The binder covers a patch of its target, a glyoxalase, made up of one face of a helix, the proline-containing loop that follows it, and the edge of a nearby sheet. Structures and binding outcomes here all come from computation, and none is an experimental finding.

Target sequence: MDTINYNNPDSGKKGGVVFLRTTMLSTLKDFYINEAGCELWLDQRSCAILKHGNQLFGFCEASEPDLCGILTFFYTDTKMVDHMYMKLHDRTDTPPVKNDKYRIYHFFAHDPEGRRIEFQVFLHALPEY

Starting binder, a 76-residue minibinder: MVKKIKIRVDDLDDEEVLELMKKIIEEYGEDVKNEGKIIFLLKTKDGVIKVVIRRNGNKVTVIAARGEDVFRLEVN

Backbone model:
């Protein structure tokens, strides 16, 4: 299986990756792929880059984790958020709720390392992306 | 506090799932404490229907999953 080749002249793409340190790379890969609906995008042995829609994010094995911040995954409708909740409800304190300030429908969970993650849908029109 | 209730049932169509969810709200909605939940695992011939009832403040939310289908009801 060939990986994406960044020096392929036909690609022409720009992109970005946010990397976070982890002490449990294998566990996080399994969780984000099998429980959180992400895909493995690139395996770099001591790092892995995952994909969810337009988002690339990665984890690198290290002696200390990066736990600040929130990884947010968004969807096109409330039923998709409810479906993710039913998979992850043991990792949450509330069911999905509306947040009228930001006009979203969402819930928070924690990954196996305790990192805060969010699953949501925007309840308003979005700019193109 | 988490309670889990396992029951065998016949296969349910969409209207029967929604009716069951209404009965769950009526029967358990006042008993579910804040940040607590009750999980129903309804074993059918074709699989499992999972129902989670949970209270958050004044609201009681019931969500059911049957394969790829998901259903939601909520009461204040």
């Amino acid at each position: 299986m060939d990986t994406i080749n960044y020096n392929n002249p036909d690609s022409g793409k720009k992109g970005g990756v946010v990397f976070l340190r982890t002490t449990m790379l294998s566990t996080l890969k399994d969780f984000y792929i099998n429980e959180a609906g992400c895909e493995l995008w690139l395996d770099q042995r001591s790092c892995a880059i995952l994909k969810h829609g337009n988002q690339l994010f990665g984890f690198c094995e290290a002696s200390e984790p990066d736990l600040c911040g929130i990884l947010t995954f968004f969807y096109t409708d409330t039923k998709m958020v409810d479906h993710m909740y039913m998979k992850l409800h043991d990792r949450t304190d509330t069911p999905p709720v509306k947040n009228d300030k930001y006009r979203i429908y969402h819930f928070f969970a924690h990954d196996p390392e305790g990192r805060r993650i969010e699953f949501q849908v925007f309840l308003h029109a979005l700019p193109e992306y | 506090m988490v309670k889990k209730i396992k029951i065998r049932v016949d296969d349910l169509d969409d209207e029967e799932v929604l009716e069951l969810m209404k009965k769950i709200i009526e029967e358990y909605g006042e008993d579910v404490k804040n940040e607590g939940k009750i999980i129903f695992l309804l074993k059918t011939k074709d699989g499992v229907i999972k129902v989670v009832i949970r209270r958050n403040g004044n609201k009681v939310t019931v969500i059911a999953a049957r394969g790829e289908d998901v259903f939601r009801l909520e009461v204040n």

The target's helix presents Lys79, Asp82, His83, Tyr85 and Met86. Its loop runs from His89 to Pro96, and its strands add Val97 and Tyr105. The binder meets them mainly with side chains from its own strands. Residues numbered 79 or higher below belong to the target, while lower numbers and all mutations belong to the binder. Each variant is built on and compared with the reference, the best design so far.

## Variant 1

The binder's Lys37 hydrogen-bonds to the target's His89 and forms a salt bridge with Asp90. Ile39 rests on His89, Asn56 on Thr94 and Pro95, and Arg72 bonds to Tyr105 and the Pro96 backbone. How would K37I, I39V, N56D and R72F change the interaction?

They are predicted to weaken it greatly, and no reliable pose emerges. Losing two positively charged hydrogen-bond donors is a plausible cause, though the four mutations cannot be separated.

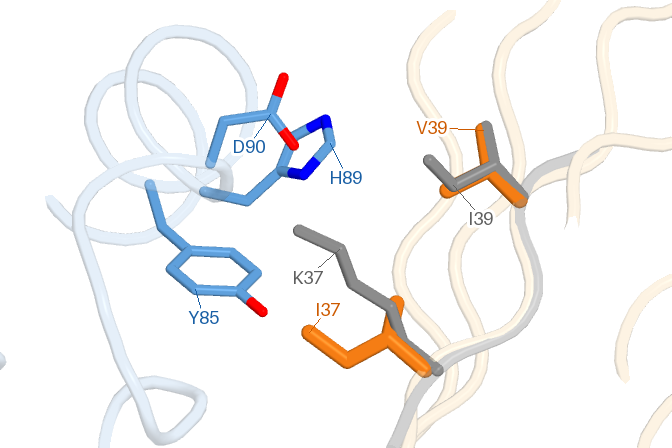
K37I and I39V are laid onto the earlier pose near Tyr85, His89 and Asp90, with old side chains gray, new ones orange and target residues blue. Each close-up shows one of several predicted models, with close polar atoms joined by dashes; only those that persist from model to model count as bonds in the text.

## Variant 2

Val52 touches Met86 and His89, Thr61 touches Pro95, Ile63 touches Tyr85 and Met86, and Arg72 bonds to Pro96 and Tyr105. What is the expected outcome of V52Y, T61V, I63L and R72Y?

Binding is likely much impaired relative to the reference. The model cannot place the binder with confidence. Tyrosine may crowd position 52, and it cannot reproduce arginine's bonding at 72.

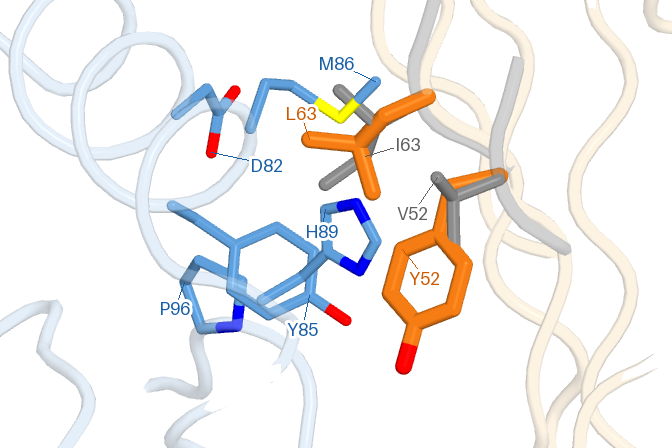
V52Y and I63L are overlaid on the earlier pose beside Tyr85, Met86 and His89.

## Variant 3

Arg72 lies against Tyr105 and hydrogen-bonds to both it and the Pro96 backbone. What would you expect R72K alone to do to binding?

It probably weakens it severely, leaving no dependable pose. Lysine keeps the charge, which suggests that the site needs arginine's flat guanidinium group, able to donate hydrogen bonds in several directions.

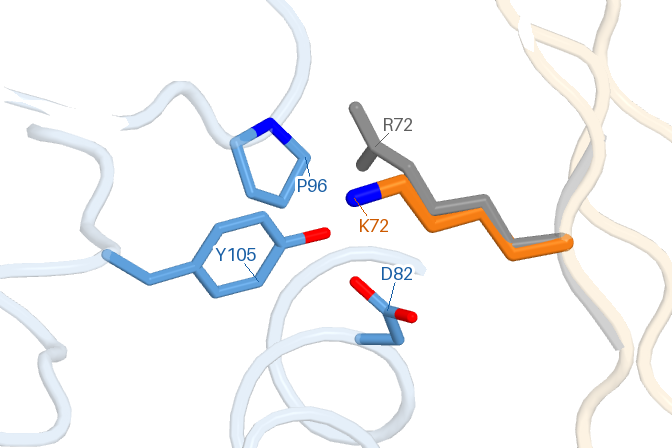
R72K is set onto the earlier pose near Asp82, Pro96 and Tyr105.

## Variant 4

Two binder loop residues change: Asp13, which has no lasting target contact, and Glu68, which grazes His83. Do D13N and E68D hurt binding?

No, predicted binding is essentially unchanged. Asn13 makes no lasting contact either and Asp68 still grazes His83, so these mild changes seem too peripheral to matter. The reference stays.

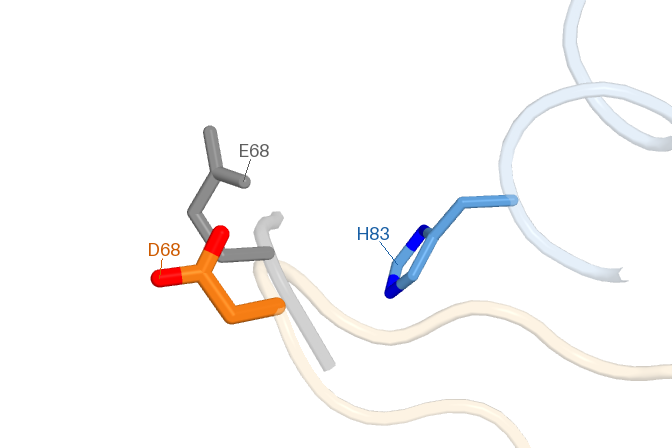
E68D is shown beside the target's His83.

## Variant 5

Lys4 has no stable target contact, while Arg54 bonds to Tyr85, Thr92 and the loop backbone. Ala65 touches Met86, and Val70 touches Lys79 and Asp82. Are K4R, R54Q, A65L and V70I predicted to strengthen or weaken binding?

They are predicted to strengthen it, and all four enter the new reference. Arg4 forms a salt bridge with Asp90, while Lys37 gives up its own and bonds to Thr92 and the loop backbone. Gln54 keeps bonds to Tyr85 and the Asp93 backbone while lying against Tyr85, Thr94 and Pro95. Leu65 covers Met86, Ile70 meets Asp82 and His83, and Val52 gains Tyr85. Fuller packing on the helix and the new charge pair may both help, but no single mutation can be credited.

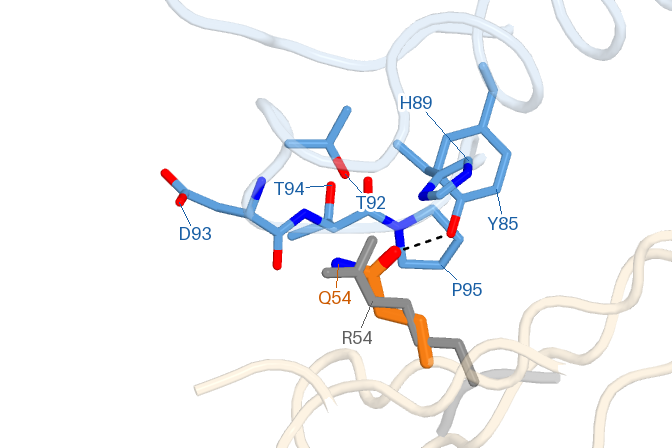
R54Q is shown with Tyr85, His89 and the stretch from Thr92 to Pro95.

## Variant 6

Lys37 now bonds to the backbone of His89 and Thr92 and to the Thr92 side chain. Does K37F damage the interface?

Yes, predicted binding suffers badly. Phe37 lies against His89 and Asp90 but makes no hydrogen bonds. The loop's exposed oxygens apparently need a donor, and a ring is poor compensation.

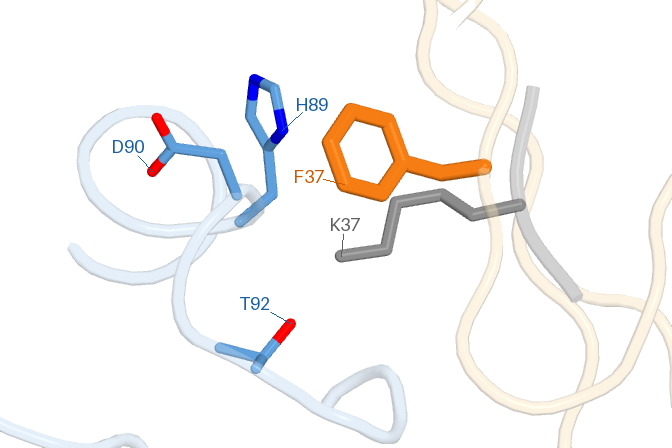
K37F is shown near His89, Asp90 and Thr92.

## Variant 7

Lys37 and Gln54 both bond to the target's loop, Arg55 brushes Asp93 and Pro95, and Thr61 sits on Pro95. How would K37S, Q54Y, R55D and T61I change the interaction?

They would weaken it sharply in the model, which finds no convincing pose. Serine is probably too short to replace lysine, and Asp55 may put a negative charge near Asp93.

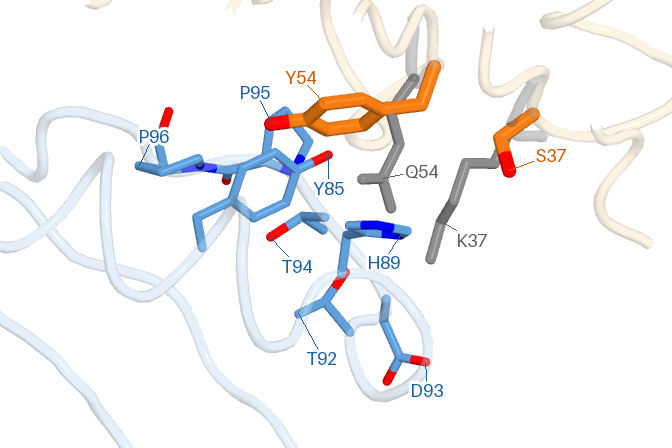
Q54Y and K37S are laid onto the earlier pose near Tyr85, His89 and Thr92 through Pro96.

## Variant 8

Arg72 still bonds to Tyr105 and the Pro96 backbone. How is R72W expected to compare with the reference?

Binding is likely impaired. Trp72 leans on Asp82 and hydrogen-bonds to it, abandoning both of arginine's partners. This new bond appears to be worth less than the link to the sheet's edge.

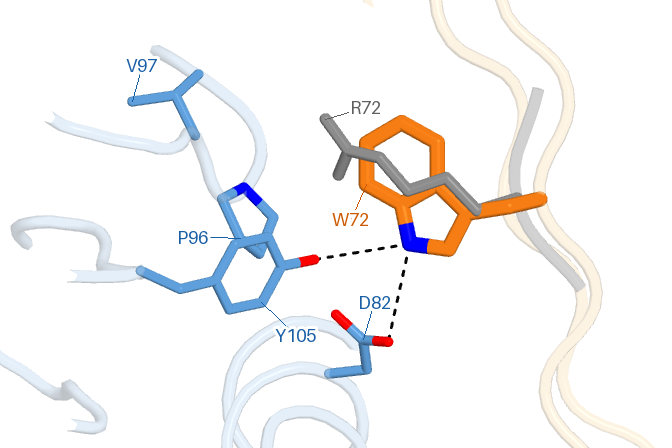
R72W is shown among Asp82, Pro96, Val97 and Tyr105.

## Variant 9

Gln54 bonds to Tyr85 and the Asp93 backbone, and Ile63 touches Tyr85, Met86 and Pro96. What, if anything, would you expect Q54Y and I63L to do to binding?

They probably weaken it. Tyr54 touches Tyr85 and Pro95 without hydrogen bonds, and Leu63 trades Pro96 for Asp82. Val52 slips off Tyr85 and His89. New bonds from Asn56 and Glu68 apparently fail to offset these losses.

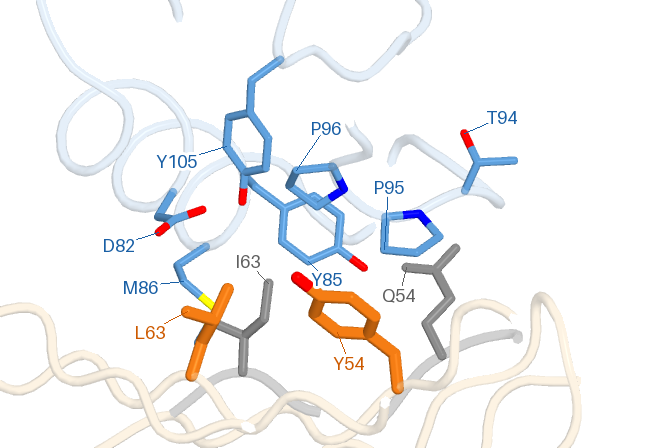
Q54Y and I63L are shown with Asp82, Tyr85, Met86, Pro95 and Pro96.

## Variant 10

Lys37 bonds to His89 and Thr92, while Asn56 rests on Thr94 and Pro95. Do K37L and N56H hurt binding?

Yes, they are predicted to hurt it. His56 keeps asparagine's contacts and adds Val97, but Leu37 only skims Tyr85 and His89. As with K37F, the lost hydrogen bonds are the likelier cause.

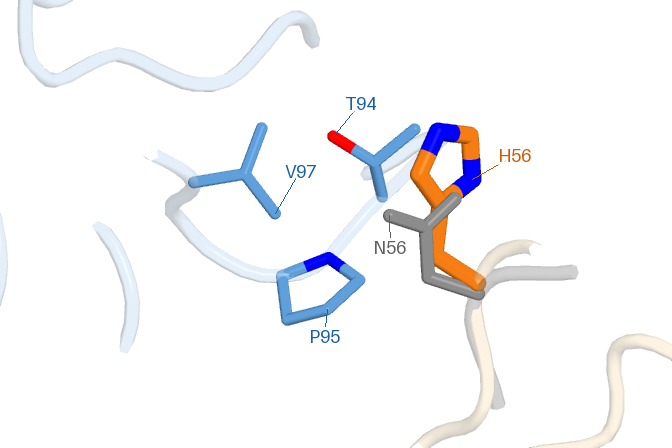
N56H is shown beside Thr94, Pro95 and Val97.

## Variant 11

Gln54 bonds to Tyr85 and Asp93, Thr61 touches Pro95, Glu68 has a backbone hydrogen bond with His83, and Arg72 bonds to Pro96 and Tyr105. Are Q54S, T61I, E68L and R72I predicted to strengthen or weaken binding?

They are predicted to weaken it greatly, and the pose becomes uncertain. Losing Arg72 could be enough, and serine probably lacks glutamine's reach.

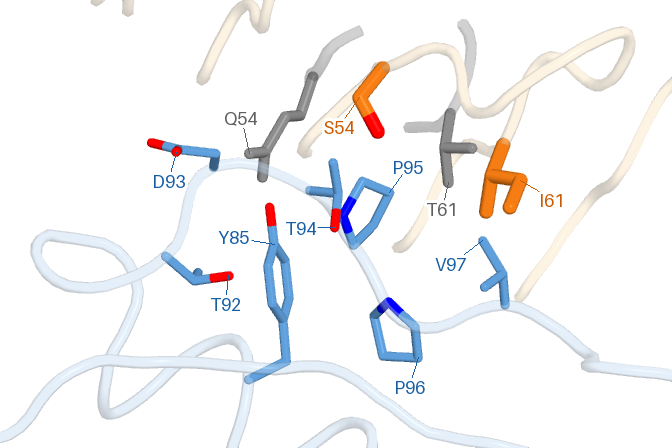
Q54S and T61I are shown near Tyr85 and Thr92 through Val97.

## Variant 12

Lys50 lies on Met86 and bonds to its backbone and to His89. Lys37 and Gln54 bond to the target's loop, and Arg72 to Pro96 and Tyr105. Do K37M, K50Y, Q54T and R72Q damage the interface?

Yes, binding likely suffers severely, with no trustworthy pose. Four hydrogen-bonding residues change and three positive charges vanish, probably disrupting much of the polar network.

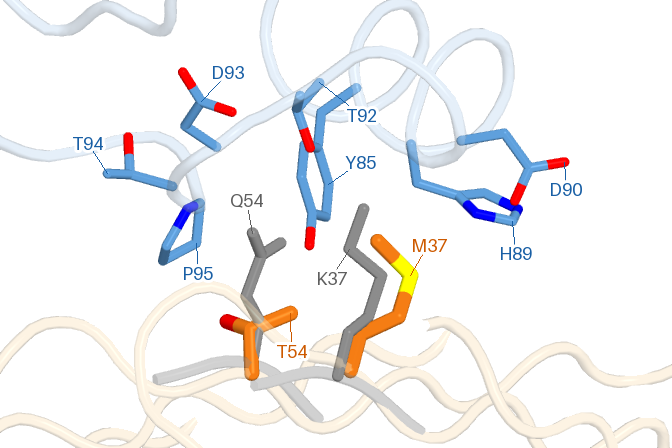
K37M and Q54T are overlaid on the earlier pose near Tyr85, His89, Asp90 and Thr92 through Pro95.

## Variant 13

Val52 touches Tyr85, Met86 and His89, and Ala64 barely reaches Met86. Gln54 bonds to Tyr85 and Asp93, and Arg72 to Pro96 and Tyr105. How would V52A, Q54M, A64G and R72I change the interaction?

They would be expected to weaken it drastically, and no firm pose is found. Besides the lost polar groups, alanine may leave a hollow and glycine may loosen the binder's strand.

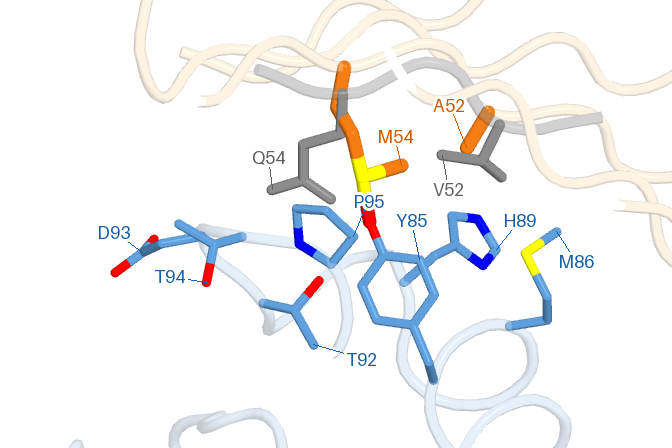
Q54M and V52A are shown near Tyr85, Met86, His89 and Thr92 through Pro95.

## Variant 14

Ile63 nestles against Tyr85, Met86 and Pro96. What is the expected outcome of I63F?

Binding is likely improved, and this variant becomes the reference. Phe63 keeps all three partners and adds Asp82, although Val52 loses Tyr85. The larger side chain plausibly fills the mostly nonpolar space between the target's helix and Pro96 more completely.

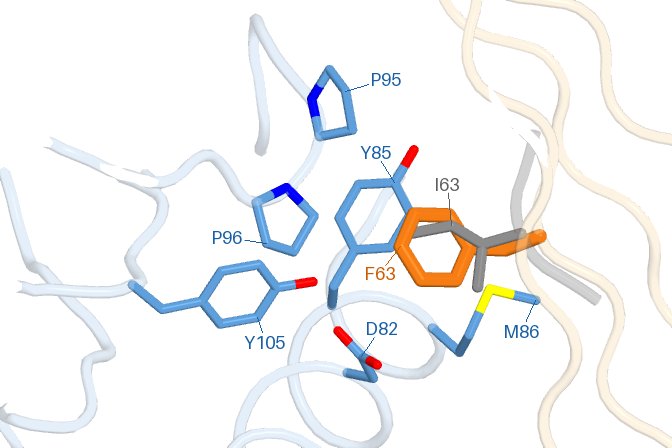
I63F is shown among Asp82, Tyr85, Met86, Pro95, Pro96 and Tyr105.

## Variant 15

Arg4 pairs with Asp90, and Lys37 bonds to the His89 and Thr92 backbone. What would you expect R4E and K37L to do to binding?

They probably weaken it a great deal. Glu4 has no lasting contact, Leu37 merely brushes His89, and Asn56 leaves Pro95. This end of the acidic loop loses two positive partners, and glutamate may repel Asp90.

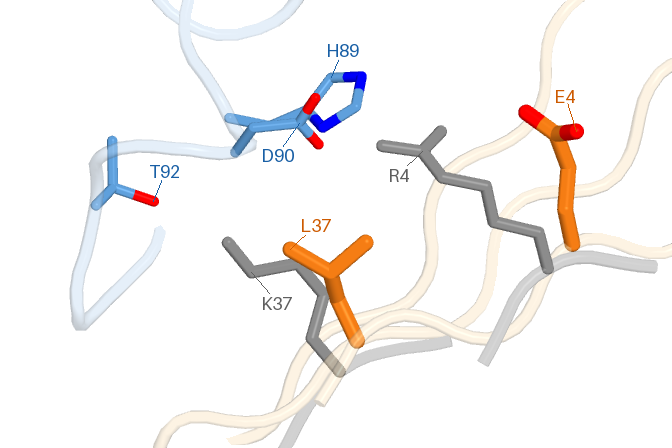
K37L and R4E are shown near His89, Asp90 and Thr92.

## Variant 16

Ile39 rests on His89, and Phe63 touches Asp82, Tyr85, Met86 and Pro96. Do I39V and F63M hurt binding?

No, they are predicted to help, and both join the reference. Val39 still touches His89, which Lys37 now also lies against. Met63 keeps only Asp82 and Tyr85, so the contacts do not readily explain the gain, and neither mutation is tested alone.

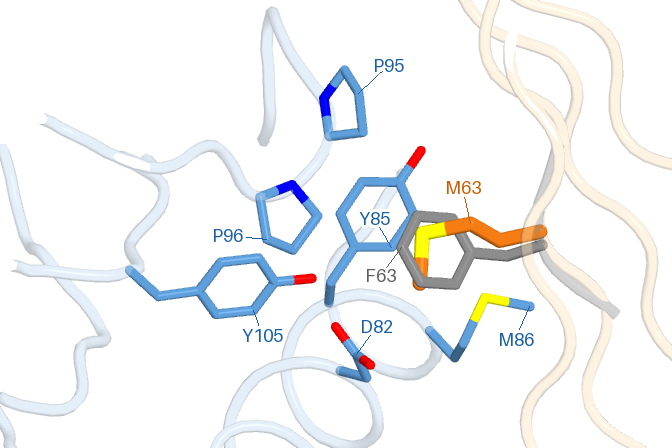
F63M is shown among Asp82, Tyr85, Met86, Pro95, Pro96 and Tyr105.

## Variant 17

Lys37 bonds to the loop backbone, Val52 touches Met86 and His89, Met63 touches Asp82 and Tyr85, and Arg72 bonds to Pro96 and Tyr105. Are K37Y, V52N, M63W and R72V predicted to strengthen or weaken binding?

They are predicted to weaken it markedly, and the binder has no settled placement. Replacing Lys37 and Arg72 could account for this, so the variant says little about Asn52 or Trp63.

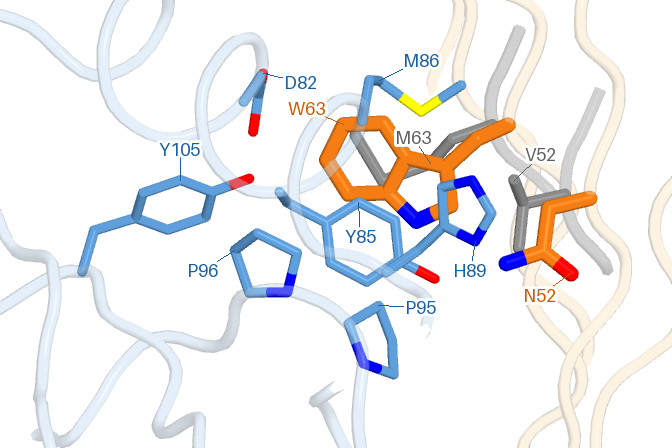
M63W and V52N are laid onto the earlier pose near Asp82, Tyr85, Met86, His89 and Pro96.

## Variant 18

Lys37 and Gln54 bond to the loop backbone, Leu65 covers Met86, and Ile70 touches Asp82 and His83. Do K37L, Q54Y, L65V and I70V damage the interface?

Yes, binding likely suffers heavily. Leu37 touches His89 and Tyr54 touches Tyr85 and Pro95, but neither makes a hydrogen bond. Val65 reaches His83 and Met86, Val70 keeps only His83, and Arg72 gains a salt bridge with Asp82. Asn56 and Thr61 both leave Pro95, suggesting that the binder's hold on the loop has slackened.

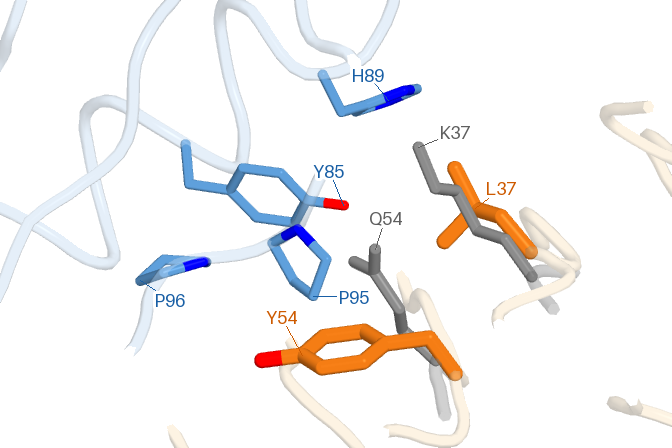
Q54Y and K37L are shown near Tyr85, His89, Pro95 and Pro96, with the old binder laid onto the new pose.

## Variant 19

Lys50 bonds to His89 and the Met86 backbone, Asn56 touches Pro95, Ala64 grazes Met86, and Arg72 bonds to Pro96 and Tyr105. How would K50R, N56H, A64L and R72W change the interaction?

They are predicted to weaken it greatly. Arg50 lies on Met86 and His89 without bonding to them, and Trp72 has no lasting contact. His56 adds Thr94, while Leu64 still only grazes Met86. Hydrogen bonds lost at both 50 and 72 are the likely cause.

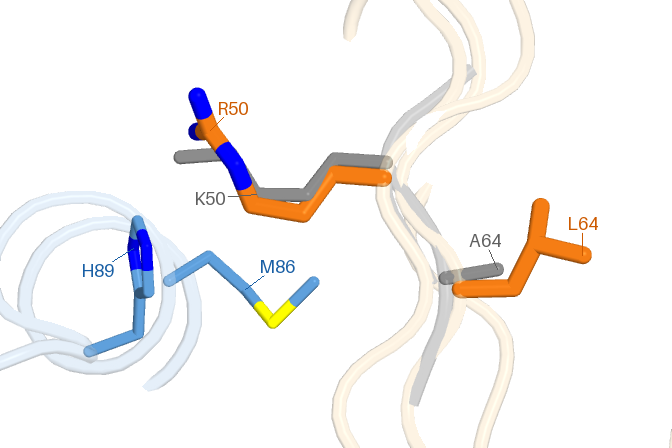
K50R and A64L are shown beside Met86 and His89.

## What the target wants

Variant 16 is the best design overall. It carries K4R, I39V, R54Q, I63M, A65L and V70I, has a confidently modelled interface, and is predicted to bind far better than the starting binder.

Final sequence: MVKRIKIRVDDLDDEEVLELMKKIIEEYGEDVKNEGKIVFLLKTKDGVIKVVIQRNGNKVTVMALRGEDIFRLEVN

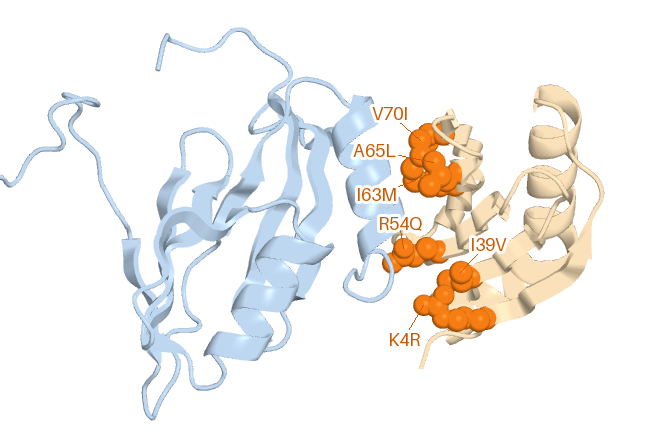
The final complex shows the target in pale blue and the binder in pale orange, with side chains that differ from the start as orange spheres.

The predictions favor a nonpolar center surrounded by long hydrogen-bond donors. The clearest preferences are for the binder's Arg72, bonding to the target's Tyr105 and Pro96 backbone, and Lys37, bonding to the His89 and Thr92 backbone. Every variant replacing either fares worse, including single mutations. Evidence from combined mutations also supports Gln54 reaching Tyr85 and the loop backbone, Lys50 at Met86 and His89, and Arg4 opposite Asp90.

In the center, the predictions favor methionine or phenylalanine at 63 against Asp82 and Tyr85. The best design surrounds it with Leu65 and Ile70 on the helix, compact Val39 and Val52 at His89, and Asn56 and Thr61 on Pro95, though none of these is tested alone. The changes to avoid are trading the hydrogen-bond donors for aromatic or aliphatic side chains, placing negative charge near Asp90, and treating lysine and arginine as interchangeable.